The target is a GRF-type zinc finger from Anthemideae: MVVCACGRTAIIRTSWSNYNPGRRFYSCPITGSDCPFIDWFDPPMCQRAVAIIPGLLRGRNNLEHQLREMEQERARIRRRMM

The starting antibody Fv, numbered sequentially along each chain, is: VH: QVQLVQSGAEVKKPGSSVKVSCKASGGSIEDLLISWVRQAPGQGLEWMGWIAQVLDKTNYAQKFQGRVIITADESSNTAYMELNSLKSEDTAVYYCAKRQGYSGRRRREPPGFAFDIWGQGTMVTVSS VL: DIVLTQTPLSLPVSLGDQASISCRSSQSLVNSGGNTFLHWYLQKPGQSPKLLIYKVSNRFSGVPDRFSGSGSGTDFTLKISRVEAEDLGVYFCSQISSSGLYTFGAGTKLELK

Every structure and effect on binding here is computed rather than measured.

## Trial 1

The starting design, our first template, has no reliable pose, so its contacts are unknown. Is the swap p.Ser98Lys in light-chain CDR3 neutral for predicted binding? Yes, and the template stays.

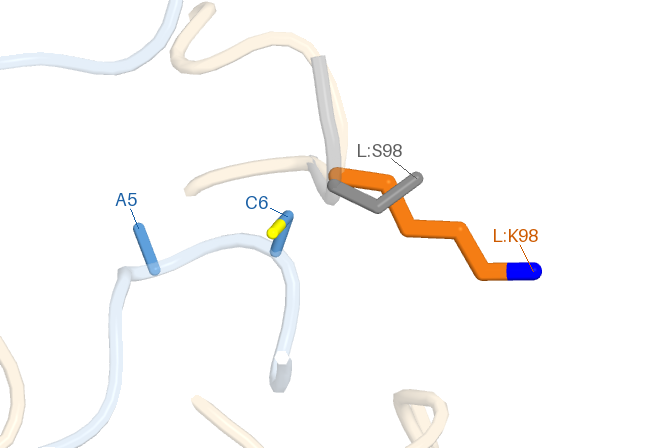
Light-chain p.Ser98Lys is shown with the old side chain gray, the new one orange, and target Ala5 and Cys6 blue. Dashes in these pictures mark polar contacts in a single prediction; some don't hold up in repeat predictions, and the text doesn't count them.

## Trial 2

What does heavy-chain p.Pro110Leu (CDR3) with light-chain p.Ser32Arg/p.Ile96Gln (CDR1, CDR3) do to the complex's predicted strength? Nothing notable, and the pose remains uncertain.

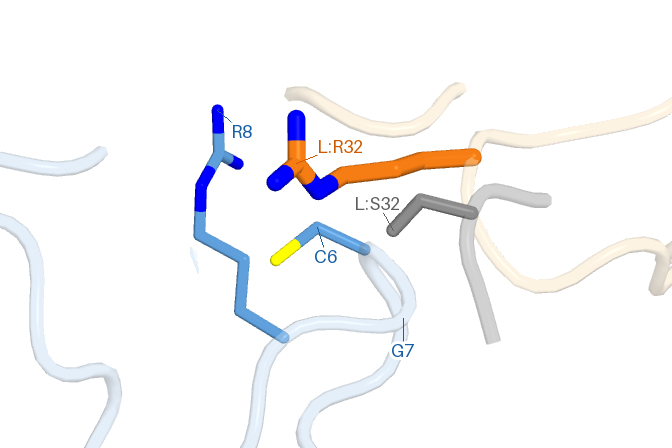
Light-chain p.Ser32Arg appears with target Cys6, Gly7 and Arg8.

## Trial 3

Does p.Phe113His in heavy-chain CDR3 reduce the modelled hold on the target? Yes, so it is dropped. No dependable contacts explain this, but a smaller, polar ring may replace phenylalanine poorly.

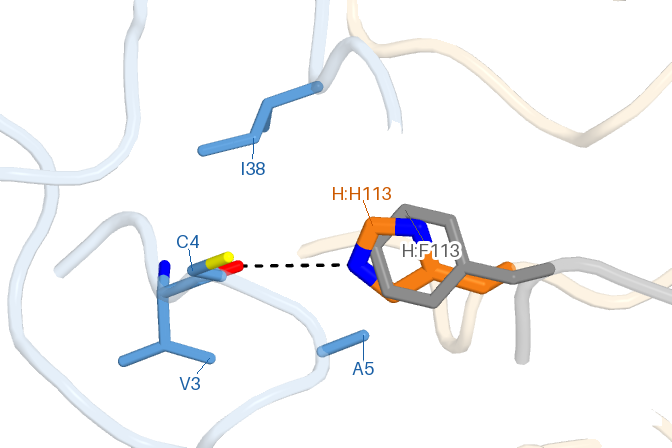
Heavy-chain p.Phe113His appears with target Cys4, Ala5 and Ile38.

## Trial 4

Up, down or flat: where does heavy-chain p.Arg99Gly (CDR3) with light-chain p.Asn31Gly (CDR1) send predicted binding? Down. Either lost side chain, or added loop flexibility, could be responsible.

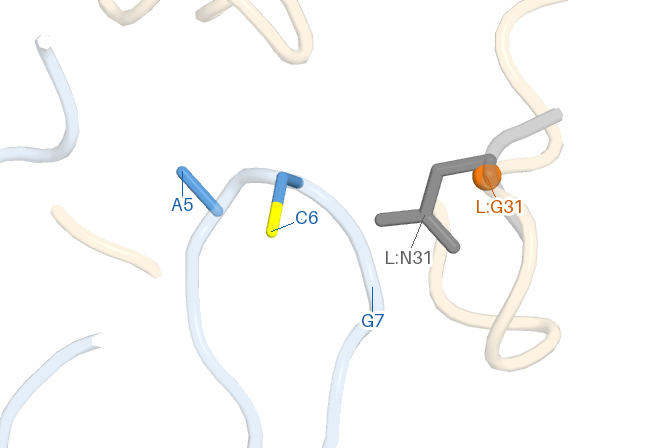
Light-chain p.Asn31Gly appears with target Ala5, Cys6 and Gly7.

## Trial 5

Might light-chain p.Ser98Arg make a weaker predicted binder? Not weaker, just equivalent. The arginine rests against target Cys6 but, like lysine, brings no evident benefit.

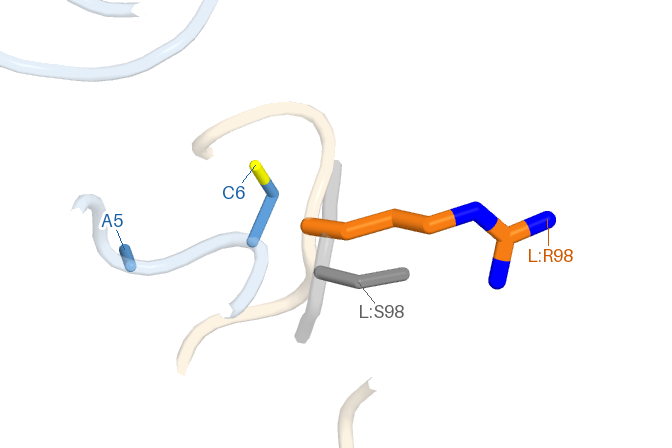
Light-chain p.Ser98Arg appears with target Ala5 and Cys6.

## Trial 6

Is light-chain p.Asn31Glu/p.Ser99Arg, adding opposite charges to CDR1 and CDR3, neutral for computed binding? Yes, and the pose is unresolved.

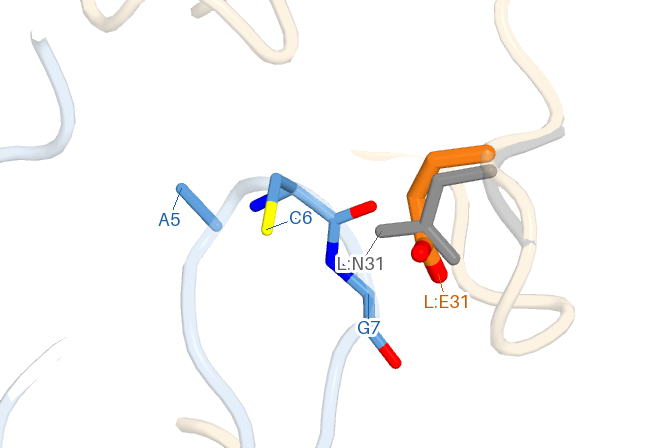
Light-chain p.Asn31Glu appears with target Ala5, Cys6 and Gly7.

## Trial 7

What does p.Lys57Tyr, trading charge for a ring in heavy-chain CDR2, do to predicted strength? Nothing notable, and no trustworthy contacts emerge.

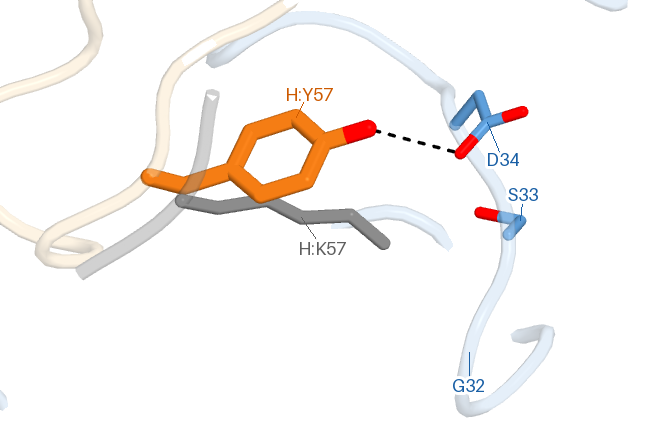
Heavy-chain p.Lys57Tyr appears with target Gly32, Ser33 and Asp34.

## Trial 8

May I ask whether heavy-chain p.Phe113Leu reduces the predicted hold? Yes, it does. Leucine is also hydrophobic, so phenylalanine's size or flat shape probably matters.

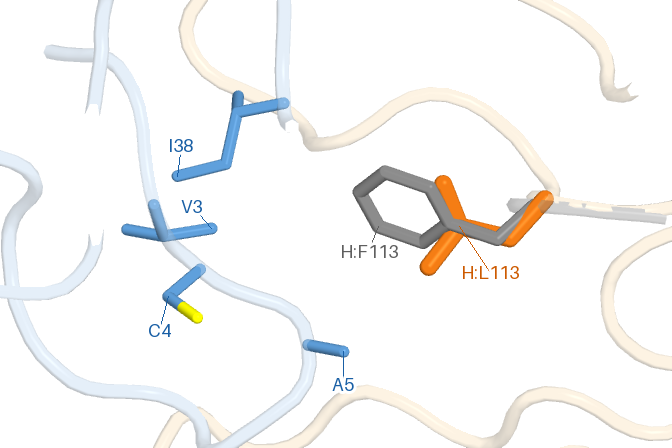
Heavy-chain p.Phe113Leu appears with target Cys4, Ala5 and Ile38.

## Trial 9

Is modelled binding up, down or flat with heavy-chain p.Leu55Tyr/p.Phe113Ile (CDR2, CDR3)? Down. This fits the earlier losses of phenylalanine, though the tyrosine may contribute.

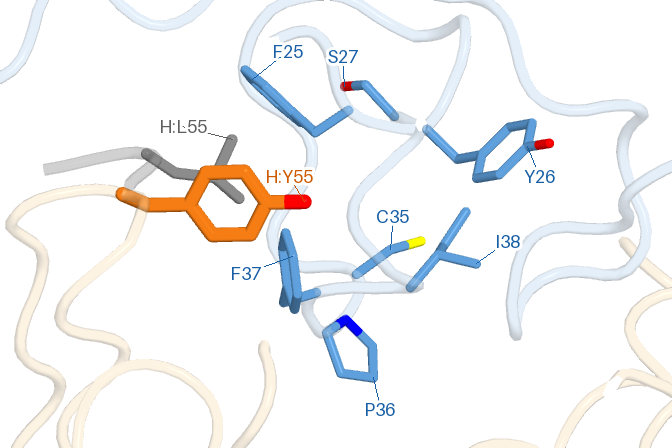
Heavy-chain p.Leu55Tyr appears with target Phe25, Ser27 and Phe37.

## Trial 10

Would heavy-chain p.Val54Trp/p.Arg107Ile (CDR2, CDR3) make a weaker binder? No, it is predicted to be equivalent. The added hydrophobic surface leaves the pose unsettled.

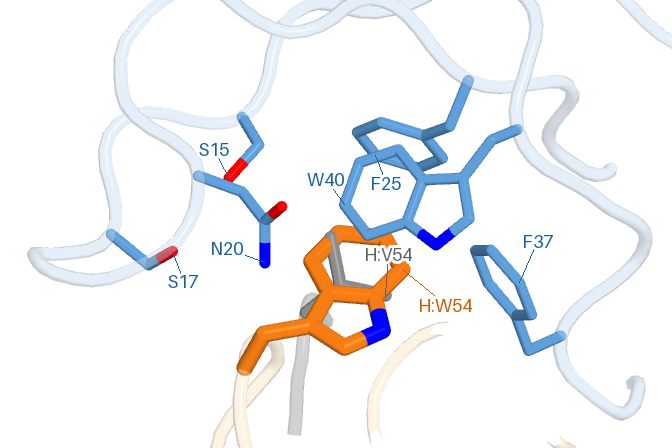
Heavy-chain p.Val54Trp appears with target Phe25, Phe37 and Trp40.

## Trial 11

Is heavy-chain p.Glu30Asp/p.Trp50Tyr/p.Lys57Arg, spanning CDR1 and CDR2, neutral for predicted binding? Yes. Asp30 hydrogen-bonds to target Asn20, and Tyr50 meets target Pro36. Arg57 lies against target Asp34 and bonds to the backbone of target Ser33 and Cys35. These conservative swaps may simply preserve the existing chemistry.

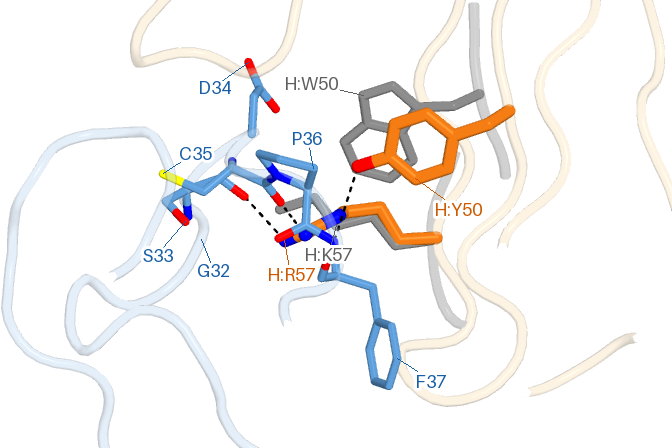
Heavy-chain p.Trp50Tyr/p.Lys57Arg appears with target Ser33, Asp34, Cys35 and Pro36.

## Trial 12

What does heavy-chain p.Arg99His/p.Arg108Ser (CDR3) with light-chain p.Asn31Glu do to the modelled complex? It weakens it, so the template is still the starting design. Losing heavy-chain Arg99 is again a suspect, though not isolated.

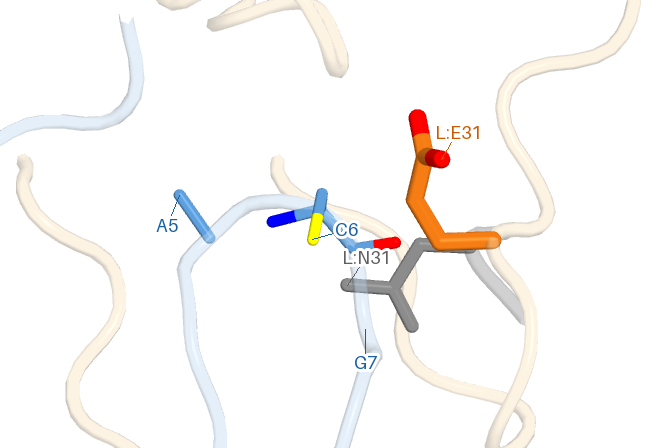
Light-chain p.Asn31Glu appears with target Ala5, Cys6 and Gly7.

## Trial 13

Does heavy-chain p.Leu55Glu/p.Gly101Ser (CDR2, CDR3) reduce the predicted hold? No, it becomes firmer, and this is the new template. In a now credible pose, Glu55 lies against target Phe25 and Phe37 and hydrogen-bonds to target Ser27, while Ser101 grazes target Asp39. Glutamate's carbon stem and polar tip may suit that mixed patch, but either swap could supply the gain.

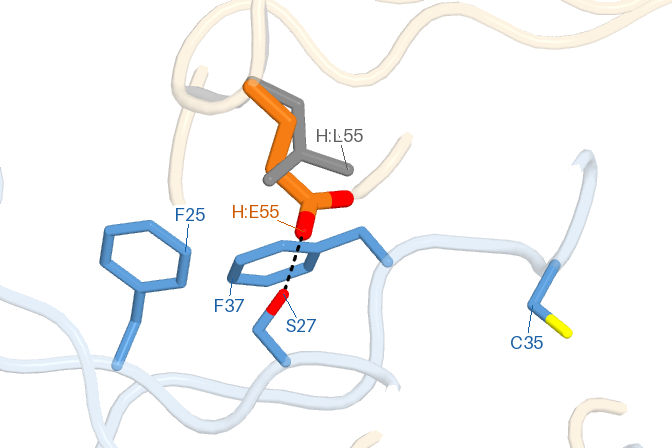
Heavy-chain p.Leu55Glu appears with target Phe25, Ser27 and Phe37.

## Trial 14

Heavy-chain Leu32, in CDR1, has no consistent target contact. Up, down or flat: where does p.Leu32Gly send predicted binding? Up, and the template takes the swap.

Gly32 only brushes target Phe37, but other heavy-chain contacts shift. Leu33 moves from target Phe37 to Pro36, Trp50 meets target Asp34, and Ser101 hydrogen-bonds to target Asp39. Arg99 loses its bond to the target's Phe37 backbone, and Tyr102 leaves target Val2. Removing bulk probably lets the loops settle differently.

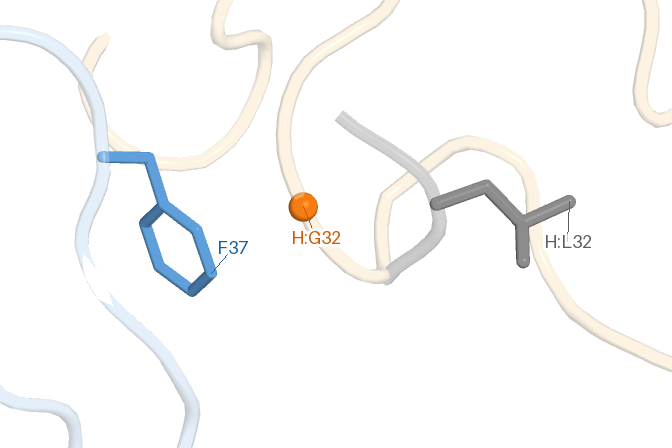
Heavy-chain p.Leu32Gly appears with target Phe37, the old binder overlaid on the new pose.

## Trial 15

Heavy-chain Trp50 covers target Asp34, Cys35 and Pro36, while light-chain Phe37 (CDR1) and Ile96 touch target Ala5 and Pro36, respectively. Might heavy-chain p.Trp50Gln with light-chain p.Phe37Glu/p.Ile96Gly make a weaker binder? Yes, it is predicted to, and the template stays.

Gln50 only skims target Asp34 and Pro36, and both light-chain positions lose steady contact. Heavy-chain Lys57 also loses its hydrogen bond to target Ser33. New bonds, from heavy-chain Asn59 to target Asp34 and between the backbones of light-chain Ser32 and target Cys6, apparently cannot replace the hydrophobic packing.

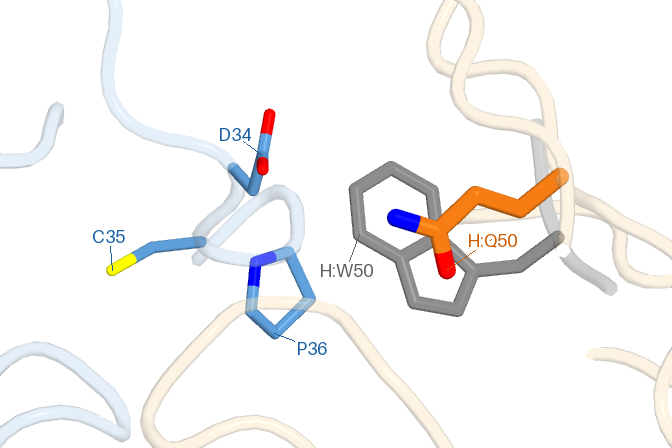
Heavy-chain p.Trp50Gln appears with target Asp34, Cys35 and Pro36.

## Trial 16

Heavy-chain Arg99 hydrogen-bonds to the target's Ile38 backbone, and heavy-chain Phe113 nestles among target Cys4, Ala5, Pro36 and Ile38. Is p.Arg99Leu/p.Phe113Leu neutral for predicted binding? No, it is severely detrimental and is discarded.

Leu99 merely brushes target Phe37 and Ile38, and Leu113 no longer reaches target Cys4. Heavy-chain Glu55, Ser101 and Ser103 lose contacts with target Phe37, Asp39 and Trp40, respectively, although heavy-chain Asp31 gains a bond to target Asn20 and heavy-chain Tyr102 meets target Trp40 and Pro43. Losing a polar anchor and a ring together may unseat CDR3.

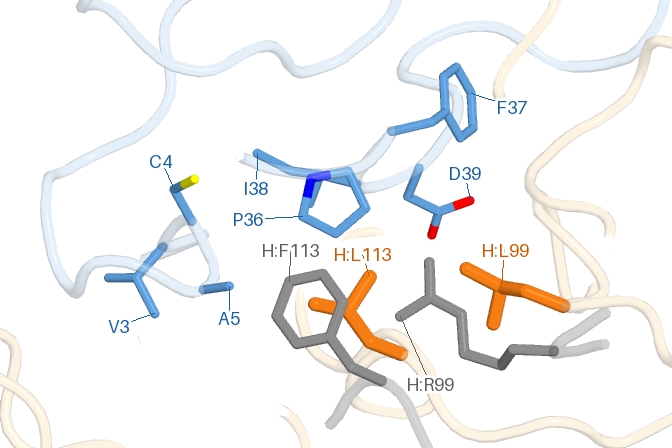
Heavy-chain p.Arg99Leu/p.Phe113Leu appears with target Cys4, Ala5, Pro36, Phe37 and Ile38.

## Trial 17

Light-chain Ser99 grazes target Asp34. What does p.Ser99Arg do to the complex's predicted strength? Nothing notable, so the template stays. Despite its opposite charge, arginine also scarcely reaches that aspartate.

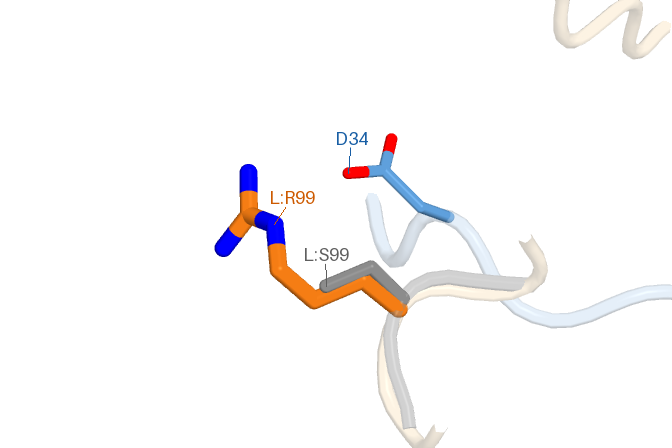
Light-chain p.Ser99Arg appears with target Asp34.

## Trial 18

In heavy-chain CDR1, Glu30 hydrogen-bonds to target Asn20 and Leu33 rests on target Pro36; light-chain Ser99 grazes target Asp34. Does heavy-chain p.Glu30Asp/p.Leu33Ser with light-chain p.Ser99Arg reduce the predicted hold? No, it becomes firmer, and all three are kept.

Asp30 retains the bond to target Asn20 and adds one from its backbone to target Trp40. Ser33 bonds to the target's Phe37 backbone. The light-chain arginine still only skims target Asp34 and is neutral alone, so the gain probably comes from one or both of the shorter heavy-chain residues.

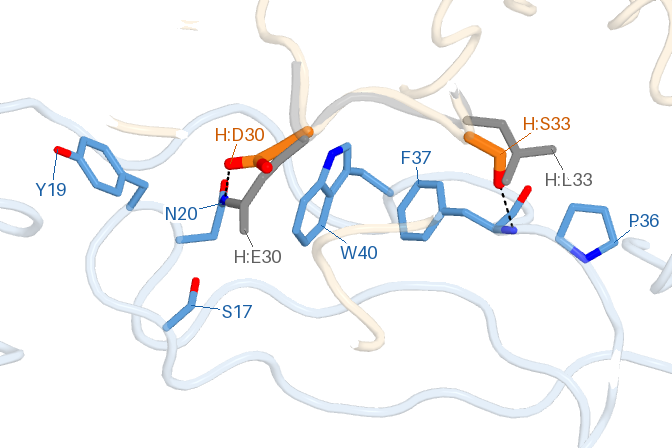
Heavy-chain p.Glu30Asp/p.Leu33Ser appears with target Asn20, Pro36, Phe37 and Trp40.

## What the target wants

The best design overall is: VH: QVQLVQSGAEVKKPGSSVKVSCKASGGSIDDGSISWVRQAPGQGLEWMGWIAQVEDKTNYAQKFQGRVIITADESSNTAYMELNSLKSEDTAVYYCAKRQSYSGRRRREPPGFAFDIWGQGTMVTVSS VL: DIVLTQTPLSLPVSLGDQASISCRSSQSLVNSGGNTFLHWYLQKPGQSPKLLIYKVSNRFSGVPDRFSGSGSGTDFTLKISRVEAEDLGVYFCSQISSRGLYTFGAGTKLELK

It carries heavy-chain p.Glu30Asp/p.Leu32Gly/p.Leu33Ser/p.Leu55Glu/p.Gly101Ser and light-chain p.Ser99Arg. Its predicted binding is far better than the starting design's, with moderate confidence in the interface.

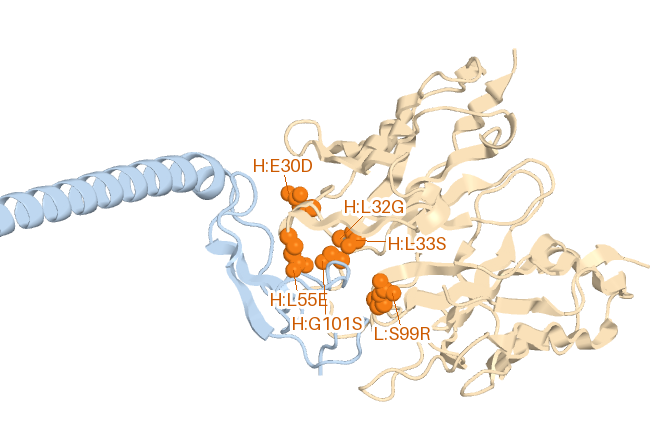
The final complex shows the target pale blue, the binder pale orange and the changed side chains as orange spheres.

The predictions favor hydrophobic cover around target Ala5 and Pro36, supplied by heavy-chain Phe113 and Trp50 and light-chain Phe37 and Ile96. Heavy-chain Val54 and Glu55 cover target Phe25 and Phe37, with the glutamate's tip reaching target Ser27.

Around this packing, they favor polar heavy-chain partners: Ser33, Arg99, Ser101 and Ser103 hydrogen-bond along target Phe37 to Phe41, and Asp30 bonds to target Asn20. Heavy-chain Arg99 and Asp31 form salt bridges with target Asp39 and Arg23, respectively. Glycine is preferred over leucine at heavy-chain position 32.

They disfavor replacing heavy-chain Phe113 and, on evidence from combined swaps only, removing heavy-chain Arg99 or stripping the hydrophobic cover. Extra positive charge at light-chain positions 98 or 99 offers no predicted gain by itself.